A nanobody against thioredoxin-dependent peroxiredoxin

The nanobody covers a patch of thioredoxin-dependent peroxiredoxin where a loop bearing glutamates lies between helical surfaces and exposed strand residues. All three of the binder's variable loops, CDR1, CDR2 and CDR3, reach this patch. The structures and binding effects described here are computed estimates that only experiments could confirm.

The target sequence is: MSEKEIQEQQSAPDFTLPAVGNEEIVKDGKVHLEDLKGHNVVLYFYPKDDTPGCTAEACSFRDADHEMQKRGIVVLGVSADNIASHQKFAAKYGLSFPLLADTDTTVSQLYGVWKERNMYGKKFMGVNRETFLIDKEGVVRKIWPKVKAEGHAQEVLDTVESLHL

The starting nanobody is: QVQLVESGGGLAKPGGSLRLSCVATGTKRSIKAMGWYRQAPGKDRELVAEIGFLGSTKYADSVKGRFTISRDDAKNAVYLQMSDLKSEDTAVYYCNIKLRRTGALNSNYDSYWGQGTRVTVSS

Predicted complex (target, then binder):
């Protein structure tokens, strides 16, 4: 399992997930990653809707959404929460980018972000906070395997600029 | 405040070309779409062309194949290349931006309009 983690310069694994958000991106209630070729994609995974760290991260992307649009960047958030949870989360915090529901964690496992976590001595499997920058050809150009929620959207913008994408 | 500044209108002969430009300023809200509407004397305002964030386009049947909409994301600008102009294209052309409402899902937006730029096509 650890030997098969996604690497930079590798094609991003394709998927289709239920989603809410911008109807130009979300088609028939779903996002199909292959359909987004031709655009830079920020695919970020987070543990759970409406928790302090995940809220800070989502708000960071919300506040940067206009700048992301100006650069032609599509932002997608993925967690194991269902669509109803995503709708509430988006409404509560004014989120405008799509949220994708990976309720069976298949896509999180495909991306290697379904990992053992330790909270107060208890071990369990969960979605790790990781971000993938995917270029217009569908190639992973940058991976953040350990994301600090505050300021992350600006970090992504700076990276897109530095890679001339 | 959202502001839309149009340019590029004017006088053209039948068969000629014009390029309209519109730049949007004064917003940090997510853009649903940008586009062009027109209003000829004595007629209702009608959609001419619209382009979404990912480049999906709509055109009025009367302009398909003659007009092309495009955008420049870095400038928040939208352009209408008008070719093979006809007298029936004479109108005031209005830039339009649709901005998503905060916390809104898919369909909710506010529309904003430019002051209009006149296009006259005559012999």
């Amino acid at each position: 399992m650890s030997e098969k983690e996604i690497q930079e310069q590798q094609s991003a694994p394709d998927f289709t997930l239920p989603a809410v958000g911008n109807e130009e991106i979300v088609k028939d209630g779903k996002v199909h990653l292959e359909d987004l070729k031709g655009h830079n994609v920020v695919l970020y995974f987070y543990p759970k809707d409406d928790t302090p760290g995940c809220t800070a991260e989502a708000c960071s992307f919300r506040d940067a959404d206009h700048e992301m649009q100006k650069r032609g960047i599509v932002v997608l958030g993925v967690s194991a929460d269902n669509i109803a949870s995503h709708q509430k989360f988006a409404a509560k915090y004014g989120l405008s980018f799509p949220l994708l529901a990976d309720t069976d964690t298949t896509v999180s496992q495909l991306y290697g972000v379904w990992k053992e976590r330790n909270m107060y001595g208890k071990k369990f499997m969960g979605v790790n906070r990781e971000t993938f920058l995917i270029d217009k050809e569908g190639v992973v150009r940058k991976i953040w395997p350990k994301v600090k929620a505050e300021g992350h959207a600006q970090e992504v913008l700076d990276t897109v600029e530095s890679l001339h994408l | 405040q959202v502001q839309l500044v149009e340019s590029g209108g004017g006088l053209a002969k039948p068969g000629g070309s014009l390029r309209l430009s519109c730049v949007a300023t004064g917003t940090k809200r997510s853009i649903k779409a940008m586009g062009w509407y027109r209003q000829a004397p004595g007629k209702d305002r009608e959609l001419v062309a619209e382009i979404g964030f990912l480049g999906s386009t709509k055109y009025a049947d009367s302009v398909k194949g003659r007009f092309t909409i495009s955008r420049d994301d870095a400038k928040n600008a939208v352009y209408l290349q008008m070719s093979d102009l006809k007298s029936e294209d004479t109108a005031v052309y209005y830039c339009n931006i649709k901005l998503r409402r905060t916390g809104a899902l898919n369909s909710n937006y506010d529309s904003y309009w430019g002051q209009g730029t006149r296009v006259t096509v005559s012999s």

Numbering runs sequentially along each chain, without an antibody scheme. Substituted residues always belong to the binder, and the residues they contact belong to the target. Each variant is built on the running best, initially the starting design, and compared with it.

The first variant puts serine in place of Gly55 and asparagine in place of Ser56. Both original CDR2 residues hydrogen-bond to target Glu24 through their backbones, and Ser56 also uses its side chain. The variant ranks worse, with no reliable placement on the target. This turn may need glycine's flexibility, though either substitution could be responsible.

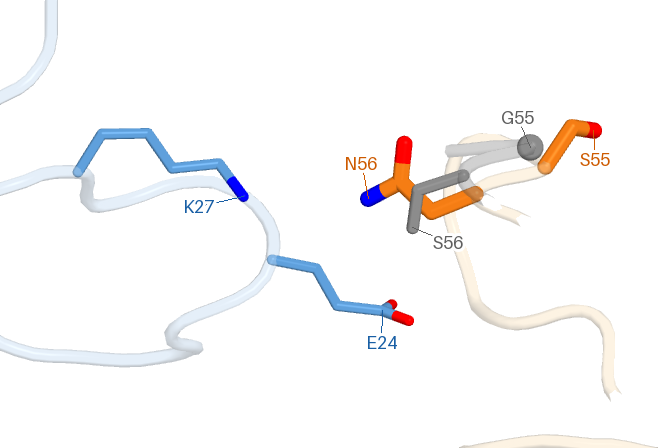
Ser55 and Asn56 with target Glu24 and Lys27, showing old side chains in gray, new ones in orange and target residues in blue. These views use one predicted model apiece and draw its polar contacts as dashes; only those that persist from model to model count as bonds in the text.

Next comes phenylalanine in place of Leu54, a CDR2 residue that bonds to Glu24 through its backbone and rests against Glu24, Ile25 and His39. It underperforms in silico, and the model cannot settle on a complex. A rigid ring may fit poorly where a branched chain sits.

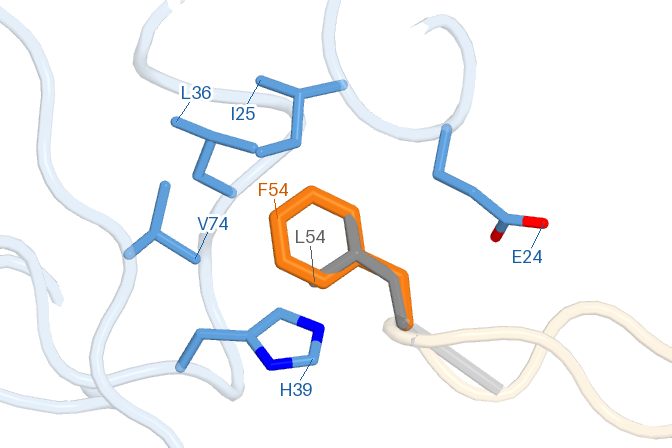
Phenylalanine in place of Leu54, with target Glu24, Ile25 and His39.

Lysine in place of Gly52, which grazes Glu24 from CDR2, comes with asparagine in place of Ser107, a CDR3 residue without a steady partner. This pair outperforms the start in silico and becomes the running best. Lys52 lies against Glu24, while Asn107 touches and hydrogen-bonds to Glu23. Binder Ala104 gains a backbone bond to Leu95, although Ser56 loses its bonds to Glu24. Both new side chains plausibly suit the acidic loop, and their effects cannot be separated.

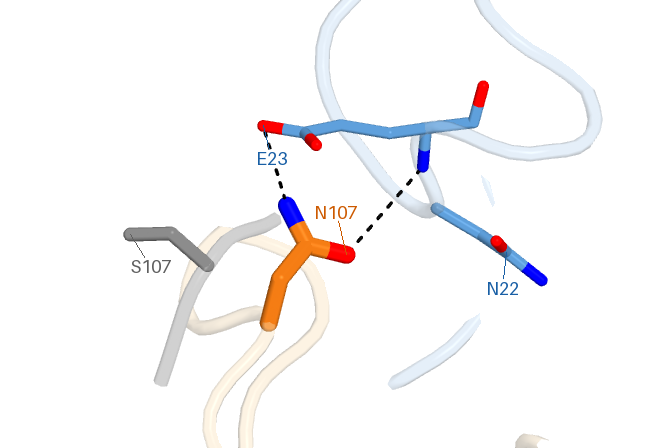
Asparagine in place of Ser107, with target Asn22 and Glu23.

Another variant combines asparagine in place of Phe53, leucine in place of Gly103 and tryptophan in place of Ala104. Phe53, in CDR2, covers Gln69, Gly72 and Val74 and bonds to Glu24 through its backbone. In CDR3, Gly103 pairs backbones with Gly94, and Ala104 does so with Asn22 and Leu95 while nestling against Gly21, Ser96 and Phe97. The variant ranks far worse, with no trustworthy pose. Crowding at position 104 is one possible cause.

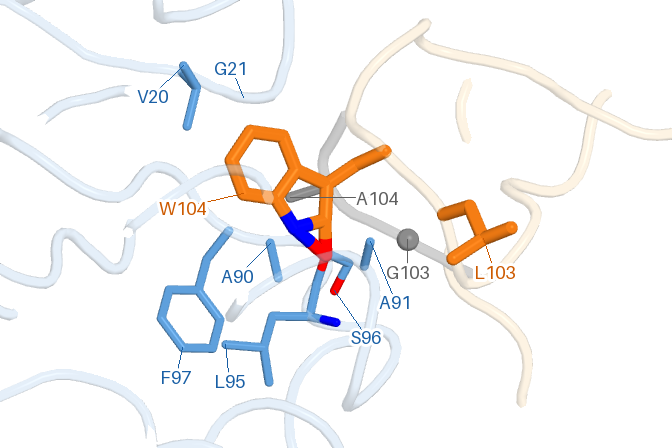
Trp104 and Leu103, with target Gly21, Leu95, Ser96 and Phe97.

Glycine in place of Phe53 removes the ring over Gln69 and Val74, while tryptophan in place of Gly103 changes the partner of Gly94. The result ranks worse. Gly53 retains only the backbone bond, Trp103 merely brushes Gly94, and binder Ala104 loses its bond to Leu95. A new salt bridge from binder Arg100 to Glu24 apparently cannot compensate.

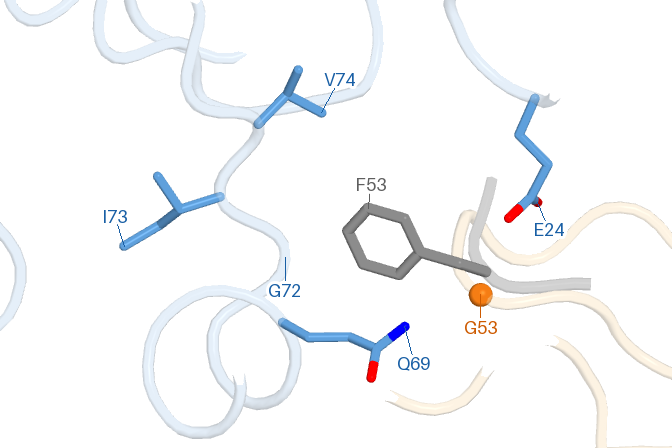
Glycine in place of Phe53, with target Gln69, Gly72 and Val74.

Asparagine in place of Leu54 makes the side chain against Ile25 and His39 polar. It underperforms by a wide margin in silico, leaving the binding geometry uncertain. Together with the phenylalanine result, this suggests that the site needs both leucine's shape and its hydrophobicity.

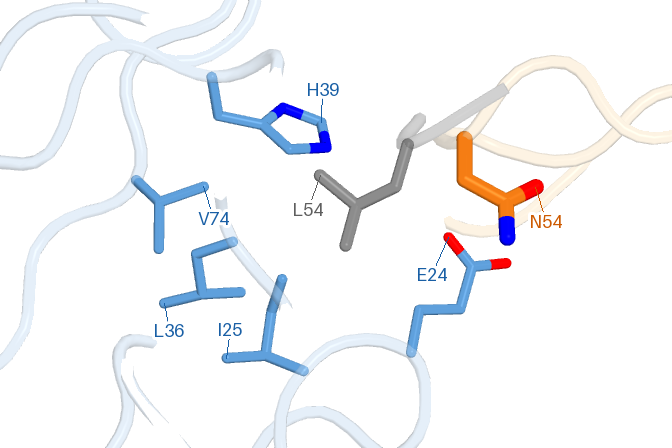
Asparagine in place of Leu54, with target Glu24, Ile25 and His39.

The next variant has leucine in place of Arg29, leucine in place of Lys52 and phenylalanine in place of Gly103, whose partners are His66, Glu24 and Gly94, respectively. It ranks about the same, so the running best stays. Leu29 keeps the backbone bond from CDR1 to His66, Leu52 still meets Glu24, and Phe103 leans on Gly94 instead of bonding to it. Neither positive charge appears essential, although opposing effects could cancel.

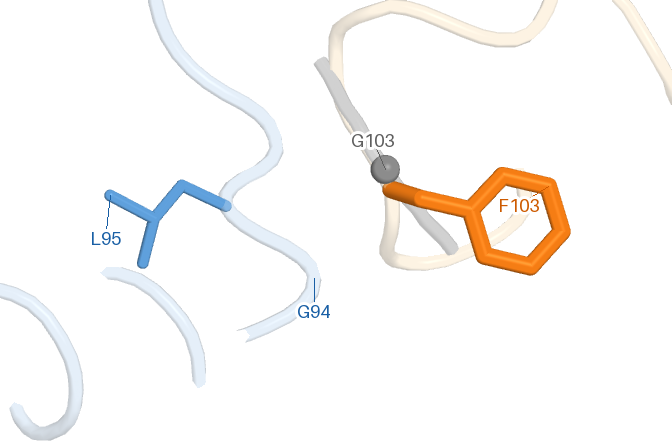
Phenylalanine in place of Gly103, with target Gly94 and Leu95.

Alanine in place of Ser30, a CDR1 residue hydrogen-bonded to Asp65, joins arginine in place of Ser56, now only skimming Glu24, and tyrosine in place of Gly103, the partner of Gly94. Together they rank far worse. Ala30 cannot make the hydrogen bond, Arg56 approaches the like-charged Lys27, and Tyr103 trades its backbone bond for contact with Ala91. Repulsion and lost bonds may both contribute.

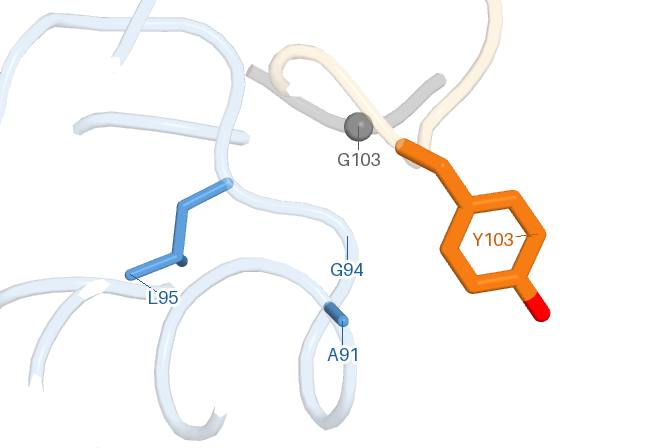
Tyrosine in place of Gly103, with target Ala91, Gly94 and Leu95.

In CDR3, asparagine in place of Arg100 and valine in place of Asn107 alter residues that hydrogen-bond to Asn22 and Glu23, respectively. This variant underperforms in silico. Asn100 finds no lasting partner and Val107 hardly reaches Glu23, so the likely cost is reduced contact with the acidic loop.

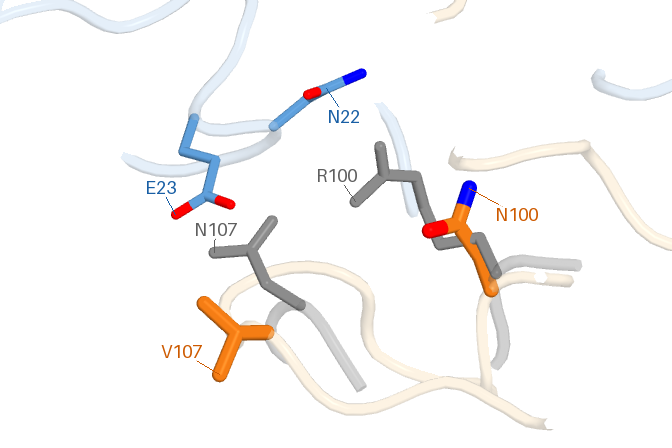
Val107 and Asn100, with target Asn22 and Glu23.

Arginine in place of Phe53, the ring over Gln69, Gly72 and Val74, is then tested alone. It ranks worse. Arg53 forms a salt bridge with Asp65, bonds to the Ile73 backbone and still touches Gln69, but leaves Gly72 and Val74. Binder Arg100 also loses its bond to Asn22. In this setting, the new polar contacts seem not to repay those losses.

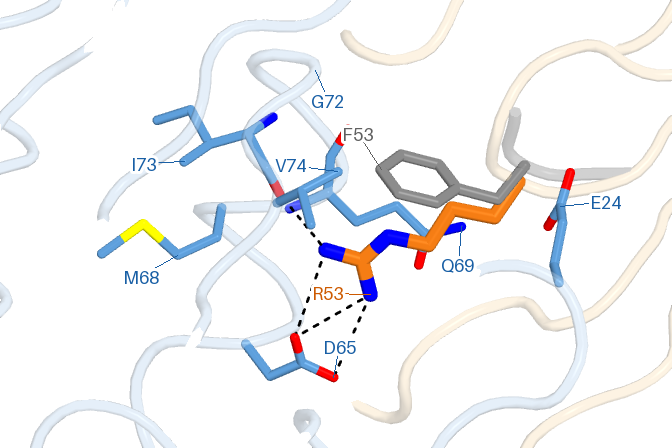
Arginine in place of Phe53, with target Asp65, Gln69, Ile73 and Val74.

Aromatic residues enter CDR3 with tyrosine in place of Gly103, phenylalanine in place of Leu105 and tyrosine in place of Asn107. The originals bond to Gly94, lie against Val20, Gln87 and Ala90, and bond to Glu23, respectively. The combination underperforms in silico. Phe105 keeps leucine's contacts and adds Gly21, but both tyrosines lose the hydrogen bonds, which may explain the decline.

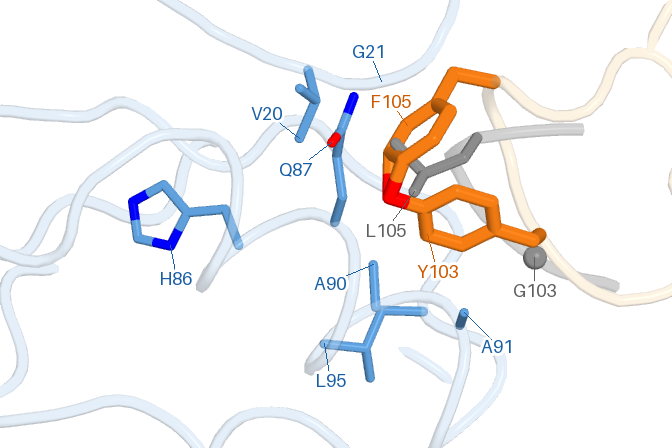
Phe105 and Tyr103, with target Val20, Gln87, Ala90 and Ala91.

Tryptophan in place of Phe53 enlarges the ring over Gln69 and Val74. The ranking is essentially unchanged, and the substitution is not kept. Trp53 preserves those contacts, adds Ile73 and bonds to the Gln69 backbone, while binder Ala104 loses its bond to Leu95. Gains and losses appear to balance.

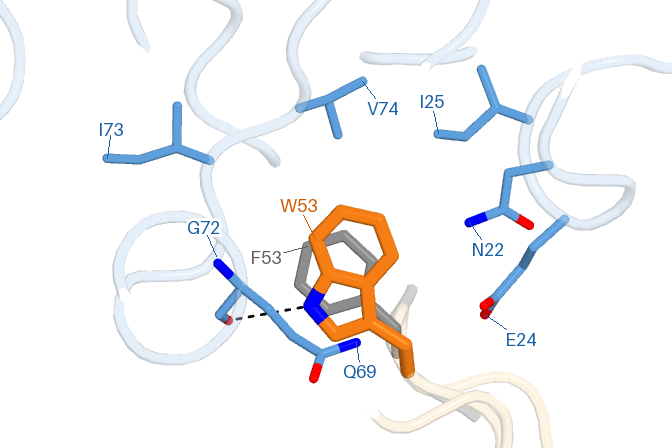
Tryptophan in place of Phe53, with target Gln69, Ile73 and Val74.

Arginine in place of Lys28, which just reaches His66 from CDR1, accompanies isoleucine in place of Phe53, the cover for Gln69, Gly72 and Val74. The pair ranks worse. Arg28 bonds to the Asp63 backbone, but Ile53 loses Gly72 and Val74, suggesting that hydrophobicity without reach is insufficient.

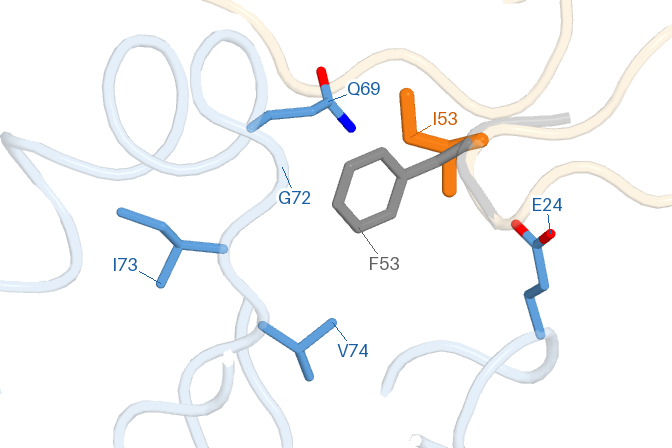
Isoleucine in place of Phe53, with target Gln69, Gly72 and Val74.

Proline in place of Gly103 stiffens the backbone beside Gly94, and glycine in place of Leu105 removes the side chain against Val20, Gln87 and Ala90. This underperforms in silico. Pro103, which has no backbone NH, loses the Gly94 bond, and Gly105 makes no steady contact. Either loss could loosen CDR3.

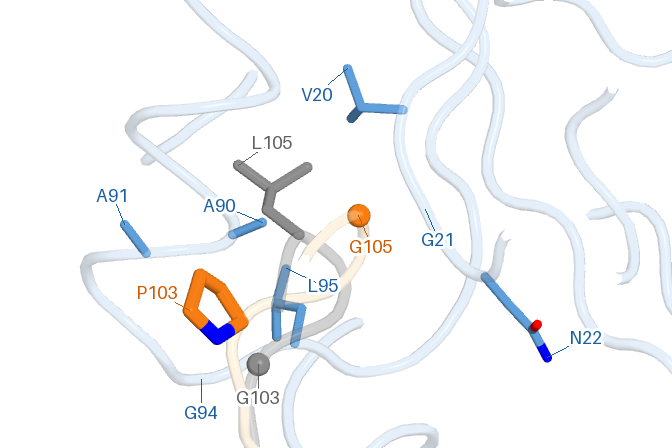
Gly105 and Pro103, with target Val20, Ala90 and Gly94.

Lysine in place of Phe53, over Gln69 and Val74, is paired with asparagine in place of Ala104, which tucks against Gly21, Ser96 and Phe97. The variant ranks far worse and yields no dependable complex. Both variants that enlarge Ala104 fare this way, hinting at limited room, but both also replace Phe53.

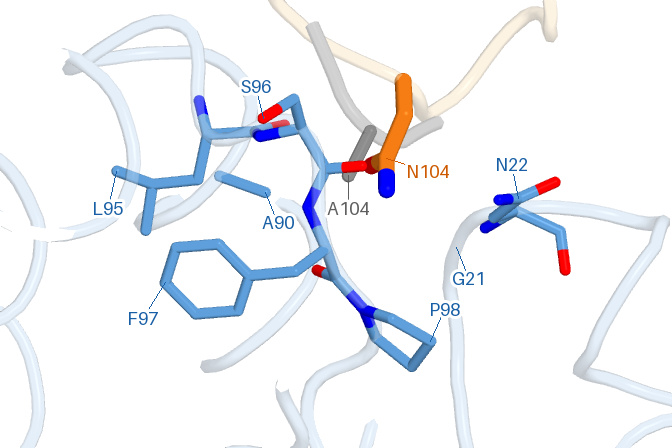
Asparagine in place of Ala104, with target Gly21, Ser96 and Phe97.

Arginine in place of Phe53 returns, with threonine in place of Ser56 and phenylalanine in place of Arg100. The originals cover Gln69 and Val74, graze Glu24, and bond to Asn22, respectively. This combination outperforms the running best in silico and replaces it. Arg53 again bridges to Asp65, Thr56 restores backbone and side-chain bonds to Glu24, and Phe100 rests on Asn22. Because Arg53 alone ranks worse, the gain presumably depends on one or both companions.

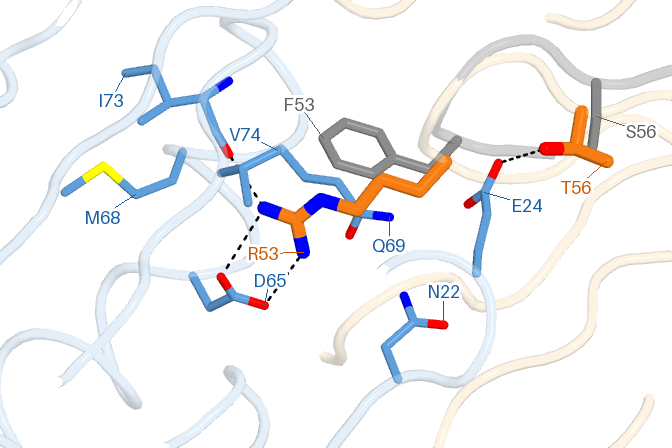
Arg53 and Thr56, with target Glu24, Asp65 and Gln69.

Leucine in place of Ile31 changes a CDR1 residue that touches Gln69 and bonds to it through the backbone. The variant ranks better and is carried forward. Leu31 keeps the packing but loses the bond, and the binder's hydrogen bonds to His66 disappear. Meanwhile, binder Arg53 shifts its bond from the Ile73 backbone to that of Asp65, Leu54 reaches Val74, and framework Asp73 bonds to Gln69. The different branching probably lets neighboring residues settle more favorably.

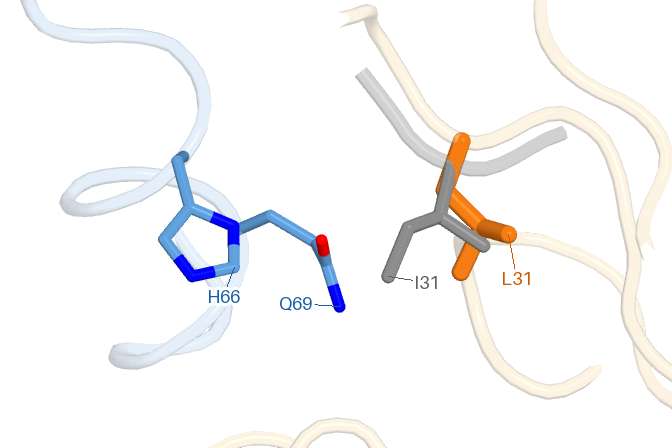
Leucine in place of Ile31, with target His66 and Gln69.

Aspartate in place of Ser30 alters a residue now hydrogen-bonded to Asp65 and Ser96. It underperforms in silico. Asp30 loses those bonds and puts negative charge beside Asp65, making repulsion a likely cause.

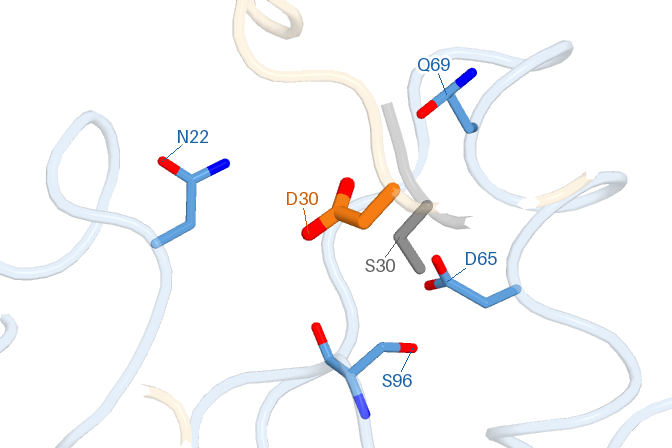
Aspartate in place of Ser30, with target Asp65 and Ser96.

The best design overall carries Leu31, Lys52, Arg53, Thr56, Phe100 and Asn107. It ranks far better than the start, with a confidently predicted interface.

Its sequence is: QVQLVESGGGLAKPGGSLRLSCVATGTKRSLKAMGWYRQAPGKDRELVAEIKRLGTTKYADSVKGRFTISRDDAKNAVYLQMSDLKSEDTAVYYCNIKLFRTGALNNNYDSYWGQGTRVTVSS

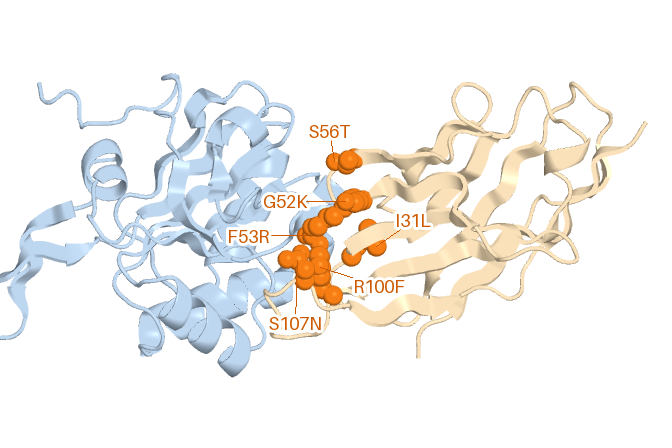
The final complex, with the target pale blue, the binder pale orange and side chains that differ from the start as orange spheres.

The predictions favor a binder whose CDR2 backbone wraps target Glu24, with Leu54 against Ile25, His39 and Val74, followed by Gly55 and a small hydroxyl side chain at 56. Along the target helix, they favor Ser30 beside Asp65 and Leu31 against Gln69. Binder position 53 suits a large aromatic, or arginine reaching Asp65 when Thr56 and Phe100 accompany it. In CDR3, the preferred arrangement has Phe100 on Asn22, Asn107 bonding to Glu23, small residues at 103 and 104, and a hydrophobic side chain at 105 against Val20 and Ala90, though this evidence comes from combined substitutions.

The clearest things to avoid are a polar or aromatic replacement for Leu54 and a negative charge at position 30. More tentatively, the predictions discourage shortening the side chain at 53, enlarging Ala104, or placing a positive charge at 56 near target Lys27.